# Designing a minibinder against a Curtobacterium ADP-ribosyltransferase

The target is an NAD(+)--protein-arginine ADP-ribosyltransferase from an unclassified Curtobacterium, or possibly one domain of it.

Target sequence: MVDTSERVQVLLHALSKLPATAGIVFHGGALPGHFRLVGEFSLRGLTATSSDPDVASEGDTVDGLVAFRSRTGRSIAPFSAHPDEREVVFLPGSRFRLVGDVQVERRGVLVTVLDEVIDGAATDDPDALLQACADAIADHEPTHRAPTTPGKFTAELF

Starting minibinder sequence: MPELSEEEILEIFRKYLKSSFDPDIVKPGIKALEKAKKKLKKEGKSEEAQEYVEFELGVFKEILEVLEEEEEEEEEEEEQ

This is the structural model for those sequences.
Amino acid sequence: MVDTSERVQVLLHALSKLPATAGIVFHGGALPGHFRLVGEFSLRGLTATSSDPDVASEGDTVDGLVAFRSRTGRSIAPFSAHPDEREVVFLPGSRFRLVGDVQVERRGVLVTVLDEVIDGAATDDPDALLQACADAIADHEPTHRAPTTPGKFTAELF
Amino acid sequence: MPELSEEEILEIFRKYLKSSFDPDIVKPGIKALEKAKKKLKKEGKSEEAQEYVEFELGVFKEILEVLEEEEEEEEEEEEQ
């Protein structure tokens, strides 16, 4: 019986049917050191993110943010109990490149910036991406803290 | 990184789905989509509209199947 492997494939297929979302999305916390050392890596888990940095930090319960420039992240808002969280999920195997870090003084937060890698393409303008992520956070008007299951947006990346 | 077994990967998916998808929203959503599907087919609406509803229905059904599997096991153990 290969039900477990087949079930994982069914779930991957289900999530892969969701629409792709381009743009900058956030996950609370820091990039684990082993990813930082290699600089380009694939994530093996499901990575929950939000375009709202207040949601991603779960009301500033963690220090730091990881920003992703998404190309294939999947929007789940139509199926979510909390669509105001603006959740985007990256599927297992999504590939990223560390672009750098930026300190956003207005928010007092260190942001680690990743770019999604498609077909090995380079990051065209890494300084512009760093600045865009900093601007997105600095210009963000506080919305509200999401009353969701704790830890979703702040779970350690793997 | 430690190698993950297929069972560990499945548990990661289940945990994520449970944290992000609410069965109390998924179940009524499935019922509403099934009703919309029947109405679109009966009225002969465009294939694009029917395909979109079928796409949404497929997503919800696959997710709910995983979530209900755990609930069914718990109910059977309780009933003996």

Every structure and binding effect described here is computed rather than measured.

## Round 1

Q: Should Ser19Thr, in the binder's first helix, be considered a gain-of-binding mutation?

A: No, predicted binding is about the same. Threonine keeps the hydroxyl and adds a methyl group, but neither version has a reliable pose on the target. The starting design remains the parent sequence.

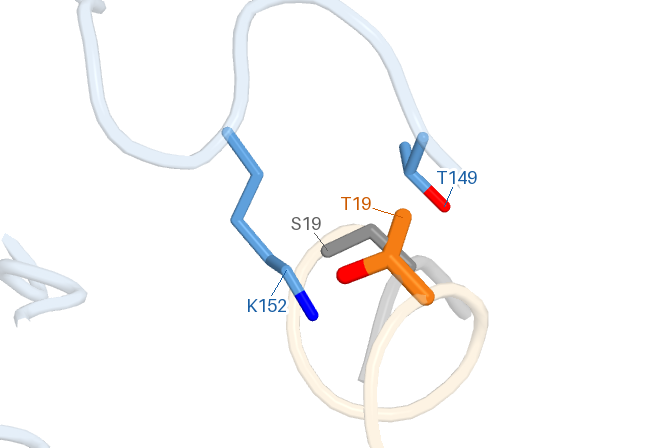
Ser19Thr near target Thr149 and Lys152, with the old side chain gray, the new one orange and target residues blue. Throughout, dashed lines are the polar contacts of just the one model drawn; only those that persist from model to model count as bonds in the text.

## Round 2

Q: Do Leu4His, in the opening loop, and Tyr16Val, in helix 1, help or hurt?

A: They hurt predicted binding and are dropped. One makes a hydrophobic side chain more polar and the other removes an aromatic ring. Without a dependable pose, neither can be tied to a contact.

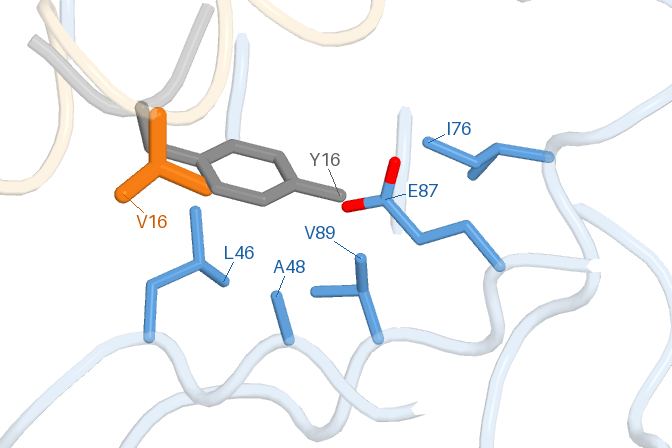
Tyr16Val with target Leu46, Ala48, Ile76, Glu87 and Val89.

## Round 3

Q: Does Ser20His, at the end of helix 1, lose or gain affinity relative to the parent sequence?

A: It loses predicted affinity and is set aside. Histidine offers a larger ring that can form hydrogen bonds, but the binder's placement is still uncertain, so contacts cannot explain the loss.

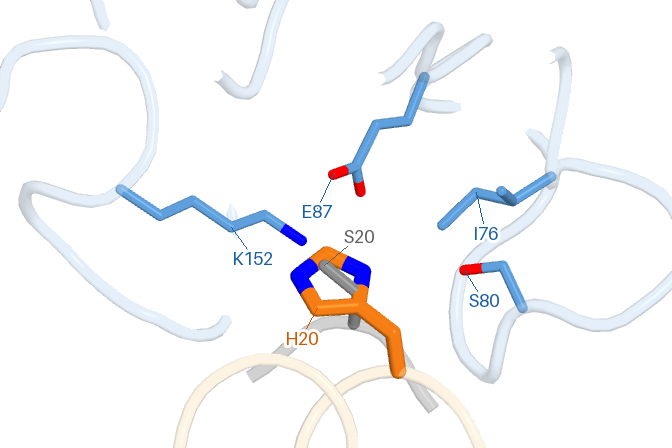
Ser20His with target Ile76, Ser80, Glu87 and Lys152.

## Round 4

Q: Hypothetically, would Tyr16Phe, together with Glu69Ser in helix 3, make binding worse or better?

A: Worse, by prediction, so the parent sequence stays. The pair removes a hydroxyl and a negative charge, and there is no trustworthy pose to show which matters.

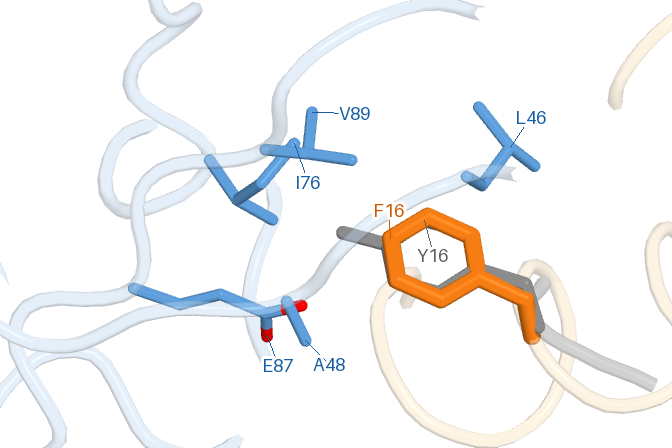
Tyr16Phe with target Leu46, Ala48, Ile76, Glu87 and Val89.

## Round 5

Q: What is the call on Glu7Ala and Ser20Gln in helix 1, plus Phe21Trp in the next loop: keep, cut or indifferent?

A: Cut; modelled binding worsens. A charge disappears and two neighboring side chains grow, while the binder still finds no clear position on the target.

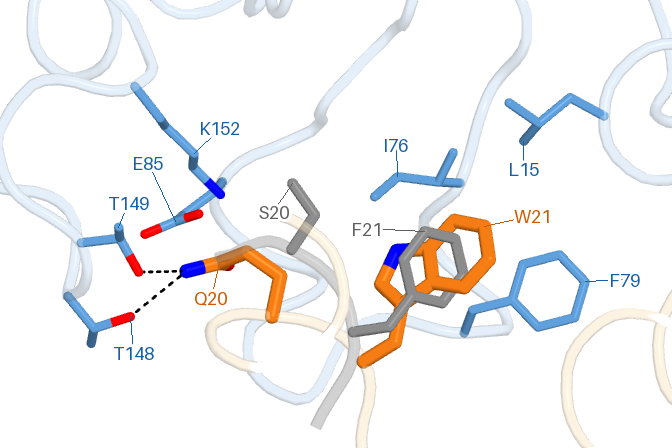
Ser20Gln and Phe21Trp among target residues including Leu15, Ile76, Phe79 and Lys152.

## Round 6

Q: What does Tyr16Asn, with Phe55Glu and Glu62Tyr in helix 3, do to the interaction?

A: It is predicted to loosen it, and the set is discarded. Two aromatic residues turn polar and an acidic one turns aromatic. The pose is unresolved, which leaves the cause open.

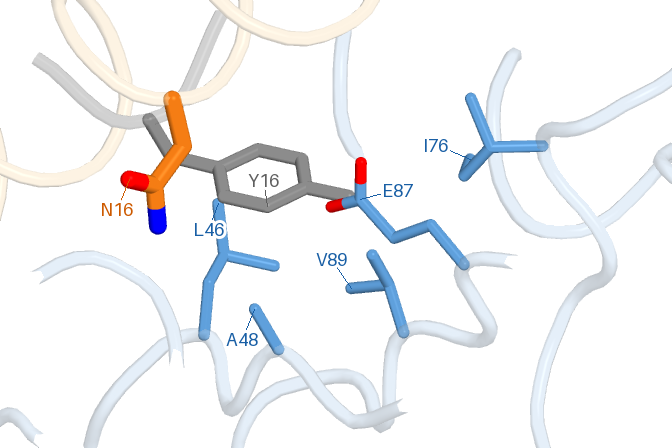
Tyr16Asn with target Leu46, Ala48, Ile76, Glu87 and Val89.

## Round 7

Q: Should Glu3Asp, in the opening loop, with Phe13Tyr, in helix 1, count as a gain-of-binding variant?

A: No, the predicted effect is roughly neutral. Both mutations are conservative, keeping an acid and a ring respectively. No reliable pose emerges, and the parent sequence is unchanged.

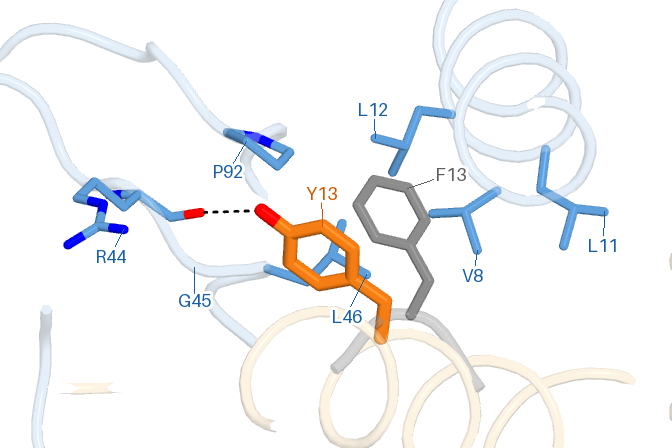
Phe13Tyr among target residues including Val8, Leu11, Gly45, Leu46 and Pro92.

## Round 8

Q: Do Glu7Gln, Ser19Thr and Ser20His, all in helix 1, help or hurt?

A: They help predicted binding greatly, and this becomes the parent sequence. The binder now has a well-defined pose. Its His20 hydrogen-bonds to the target's Glu87 and rests against both that residue and Lys152, a polar site suited to a ring that can donate a hydrogen bond. Binder Thr19 lies against target Thr149, while binder Gln7 makes no lasting contact.

Ser19Thr alone was neutral, Ser20His alone was worse, and Glu7Gln has not been tried alone. The credit therefore goes to the combination.

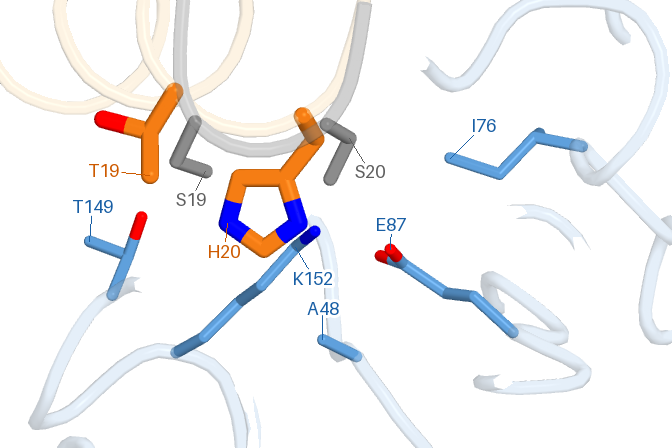
Ser20His and Ser19Thr with target Ala48, Ile76, Glu87, Thr149 and Lys152.

## Round 9

Q: With Ile12Val, Tyr16Lys and Leu17Phe in helix 1, does the binder lose or gain affinity?

A: It loses a great deal of predicted affinity, along with its defined pose, and is rejected. In the parent sequence, Ile12 touches the target's Phe158 and Leu17 touches the target's Leu11. Binder Tyr16 covers target Leu46, Ala48 and Val89 and hydrogen-bonds to Glu87.

Lysine could in principle pair with that glutamate, but it lacks a broad ring for the hydrophobic patch. This is a plausible cause, although the other two mutations also reshape contact residues.

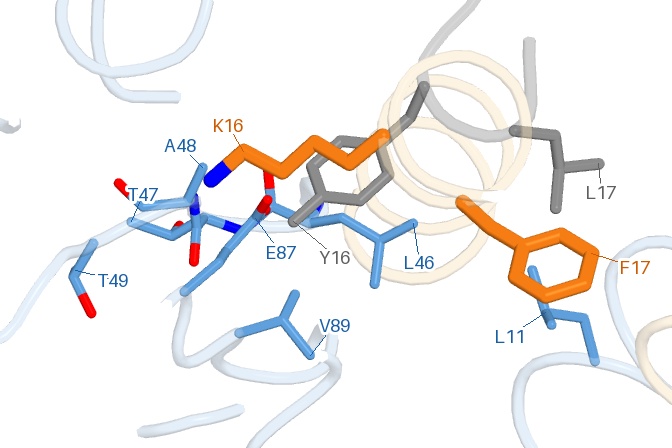
Tyr16Lys and Leu17Phe laid onto the parent's pose, near target residues including Leu11, Leu46, Ala48, Glu87 and Val89.

## Round 10

Q: Would Glu70Val, in helix 3, make the binder worse or better?

A: Better, according to the prediction, and it joins the parent sequence. Binder Glu70 formed a salt bridge with the target's Arg7, and valine packs against that arginine instead. Elsewhere, binder Arg14 loses touch with target Thr4.

Exposed salt bridges often contribute little because water competes for both charges, and arginine's long side chain offers a surface for nonpolar contact. That may be why the exchange pays.

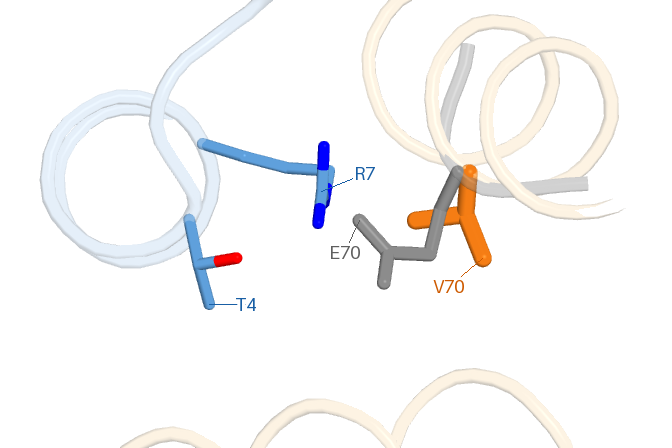
Glu70Val with target Thr4 and Arg7.

## Round 11

Q: Keep, cut or indifferent: what is the call on Leu4Ile with His20Tyr?

A: Cut; predicted binding worsens sharply and the pose becomes unreliable. In the parent sequence, Leu4 rests on the target's Phe158 and makes a backbone hydrogen bond to the target's Arg44, while His20 engages target Glu87 and Lys152. Tyrosine may be too long to reproduce histidine's hydrogen bond, and isoleucine's branching may disturb the loop. The pair does not separate these possibilities.

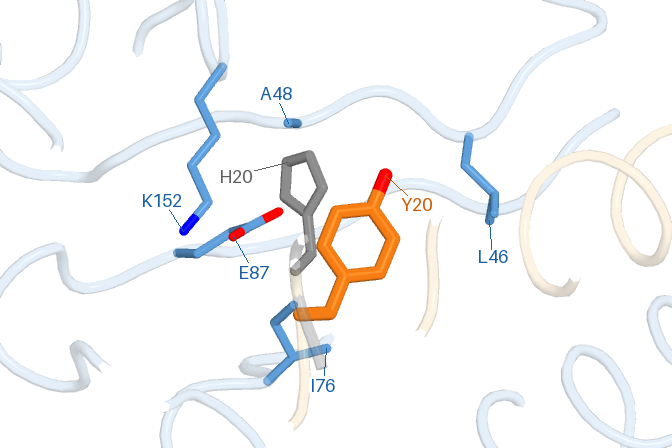
His20Tyr laid onto the parent's pose, with target Leu46, Ala48, Ile76, Glu87 and Lys152.

## Round 12

Q: What do Ile25Val, in helix 2, and Glu69Arg, in helix 3, do to the interaction?

A: They tighten it in the model, and both enter the parent sequence. Binder Val25 keeps isoleucine's contacts with the target's Phe79, Ser80 and Ala81, so the smaller side chain seems sufficient. Binder Glu69 only grazed target Arg7, whereas Arg69 packs against it.

Two positive charges now sit close together. Arginines can stack despite their repulsion, which may help here, but the gain cannot be assigned to either mutation alone.

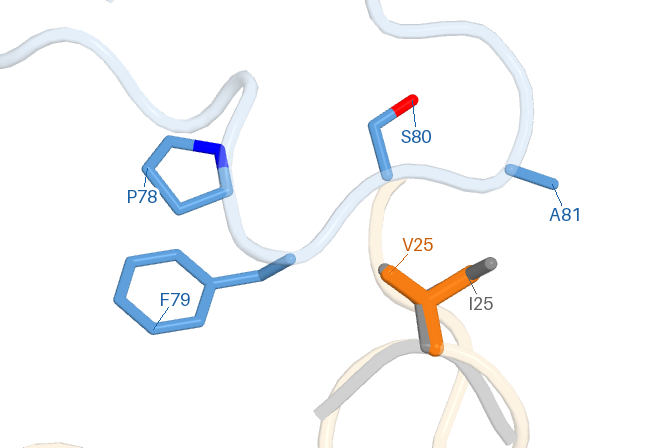
Ile25Val with target Pro78, Phe79, Ser80 and Ala81.

## Round 13

Q: Should Lys18His, in helix 1, be considered a gain-of-binding mutation?

A: No, it is predicted to lose binding and is not kept. Neither residue makes steady contact with the target, so the effect appears indirect. Binder Phe13 leaves target Gly45 and Pro92 and picks up Leu11, and binder Leu10 loses target Ser5. Histidine favors helices less than lysine does, so a small shift in helix 1 is one possible reason.

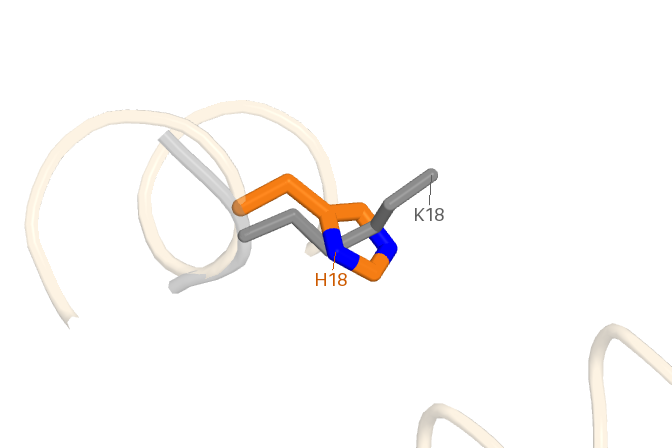
Lys18His, with no target residue close enough to be drawn.

## Round 14

Q: Do Ile9Arg, in helix 1, and Arg69Glu, in helix 3, help or hurt?

A: They hurt predicted binding, so the parent sequence stands. Binder Ile9 brushed the target's Arg44, and Arg9 has no steady partner. Binder Glu69 both packs against target Arg7 and forms a salt bridge with it, which looks attractive on paper.

However, binder Leu10 and Phe13 shift as they did in round 13. Binder Met1 and Ile63 gain contacts with target Arg44 and Leu11, respectively. Whichever mutation is responsible, a new salt bridge does not guarantee a better design.

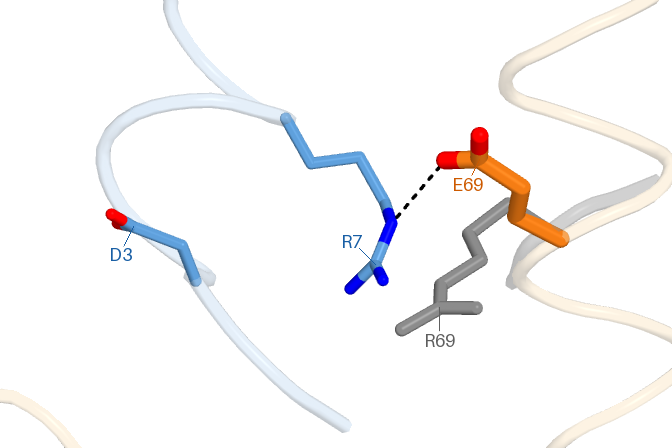
Arg69Glu with target Asp3 and Arg7.

## Round 15

Q: Does a variant carrying Phe21Gln, Phe55Leu and Val59Ala lose or gain affinity against the parent sequence?

A: It loses heavily in predicted affinity, has no dependable pose, and is dropped. Binder Phe21 had nestled among the target's Leu15, Ile76 and Phe79, a hydrophobic group poorly suited to glutamine. On binder helix 3, Phe55 lay against target Lys17, and Val59 against Lys17 and Leu18. All three mutations remove nonpolar surface, which probably explains their joint cost.

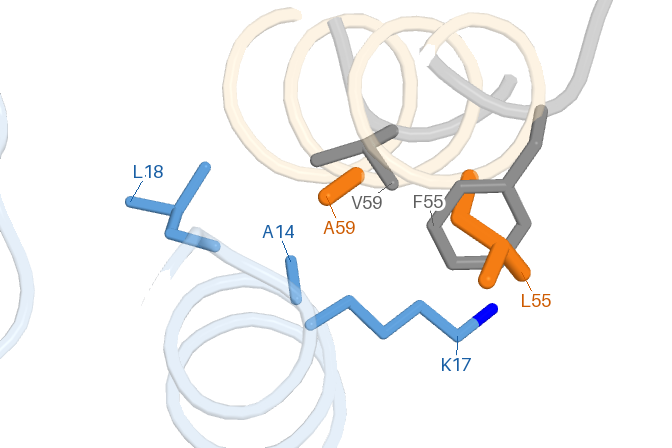
Val59Ala and Phe55Leu with target Ala14, Lys17 and Leu18.

## Round 16

Q: Suppose we make Asp22Asn, in the loop after helix 1, and Glu62Arg: is binding worse or better?

A: It is predicted to be much worse, and neither is kept. Binder Asn22 preserves the backbone-to-backbone hydrogen bond with the target's Phe79 and the contact with Ala81. Binder Arg62 gives up the salt bridge to target Lys17 and touches Val10 instead. The charge reversal is the more visible suspect, although removing aspartate's charge could also matter.

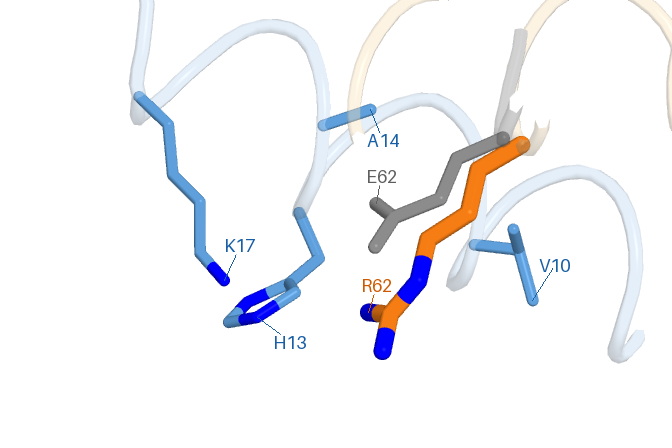
Glu62Arg with target Val10, His13, Ala14 and Lys17.

## Round 17

Q: What is the call on Phe55Asp, Glu62Lys and Glu65Pro, all in helix 3: keep, cut or indifferent?

A: Cut; computed binding worsens. The target's Lys17 loses both its packing with binder Phe55 and its salt bridge with binder Glu62. Asp55 finds no steady partner, and Lys62 touches target Ala14. Binder position 65 stays off the interface, though proline may strain the helix, and binder Ile63 gains contacts with target Leu11 and Ala14.

This loss is smaller than round 16's, so the broken salt bridge alone is unlikely to explain the size of that one.

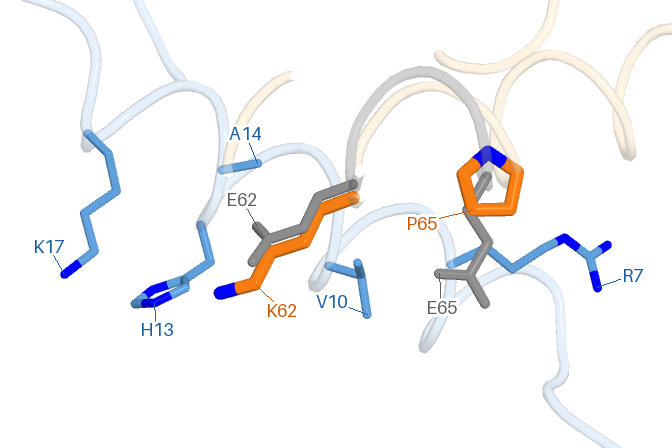
Glu62Lys and Glu65Pro with target Arg7, Val10, His13, Ala14 and Lys17.

## Round 18

Q: What do Asp22Ser and, in helix 3, Ile63Val do to the interaction?

A: Nothing notable; the predicted interaction holds, and the parent sequence is retained. Binder Ser22 keeps the hydrogen bond to target Phe79, which uses only backbone atoms, and still touches Ala81. Binder Val63 stays against target Phe79 and also meets Leu11. Both positions seem to tolerate these smaller side chains, at least together.

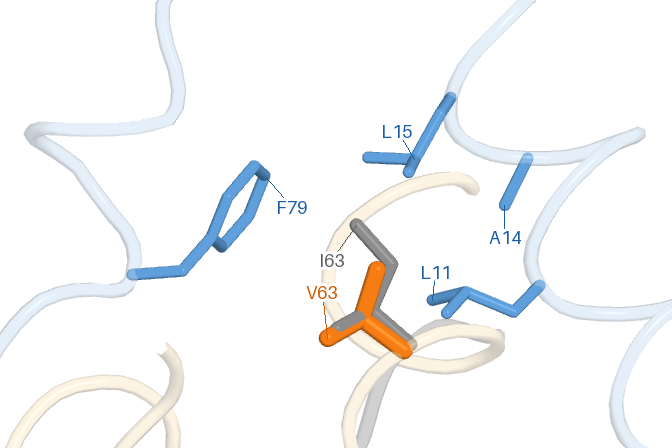
Ile63Val with target Leu11, Ala14, Leu15 and Phe79.

## Round 19

Q: Should Met1Thr with Asp22Val be considered a gain-of-binding variant?

A: No, predicted binding falls steeply, the pose becomes uncertain, and the pair is rejected. Binder Met1 had rested on the target's His34, and binder Asp22 had held target Phe79 and Ala81. Aspartate, asparagine and serine all keep those contacts at position 22, and all can cap the start of a helix. Valine cannot, so it may unsettle the turn into helix 2, though shortening Met1 could also contribute.

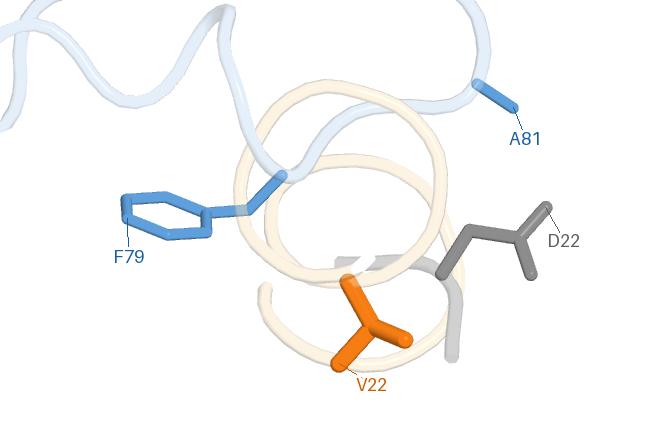
Asp22Val laid onto the parent's pose, with target Phe79 and Ala81.

## The final design and what the target wants

The best design is the parent sequence from round 12, which carries Glu7Gln, Ser19Thr, Ser20His, Ile25Val, Glu69Arg and Glu70Val. It is predicted to bind far better than the start, with a confidently modelled interface.

Final sequence: MPELSEQEILEIFRKYLKTHFDPDVVKPGIKALEKAKKKLKKEGKSEEAQEYVEFELGVFKEILEVLERVEEEEEEEEEQ

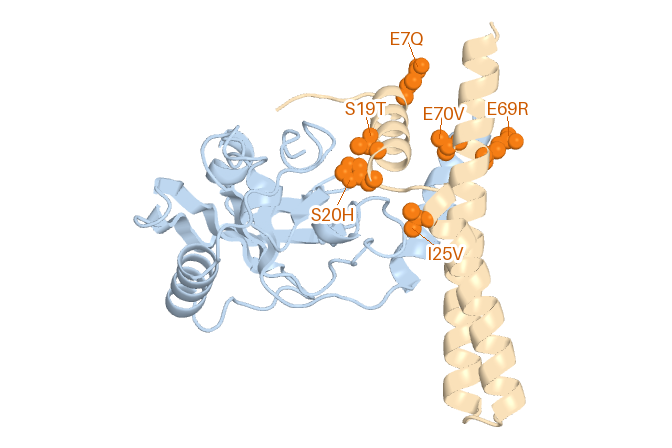
The whole final complex, with the target pale blue, the binder pale orange and side chains that differ from the start as orange spheres.

The predictions favor a largely hydrophobic interface with a few well-placed polar groups. On binder helix 1, Leu10, Ile12, Phe13 and Leu17 supply nonpolar packing. Binder Tyr16 provides a ring for target Leu46, Ala48 and Val89 and a hydrogen bond to Glu87. Binder His20, adopted together with Thr19 and Gln7, engages that same glutamate.

The target's Phe79 is a hub, surrounded by the binder's hydrophobic Phe21, Val25, Val26, Phe60 and Ile63. It also takes a backbone hydrogen bond from binder position 22, where a small polar residue appears suitable. On binder helix 3, the models favor nonpolar Phe55 and Val59 and acidic Glu62 around target Lys17. Near target Arg7, packing by binder Val66 and Arg69 is favored, and valine is preferred to glutamate at position 70, although Val70 is not among the final model's contacts.

The predictions argue against replacing the aromatic residues at binder positions 16, 21 and 55 with polar ones, putting a positive charge at 62, or using tyrosine at 20 or valine at 22. Each of those warnings comes from mutations made in groups, so it is tentative. Residues away from the interface deserve care too, since Lys18His alone lowers predicted binding without any steady contact of its own.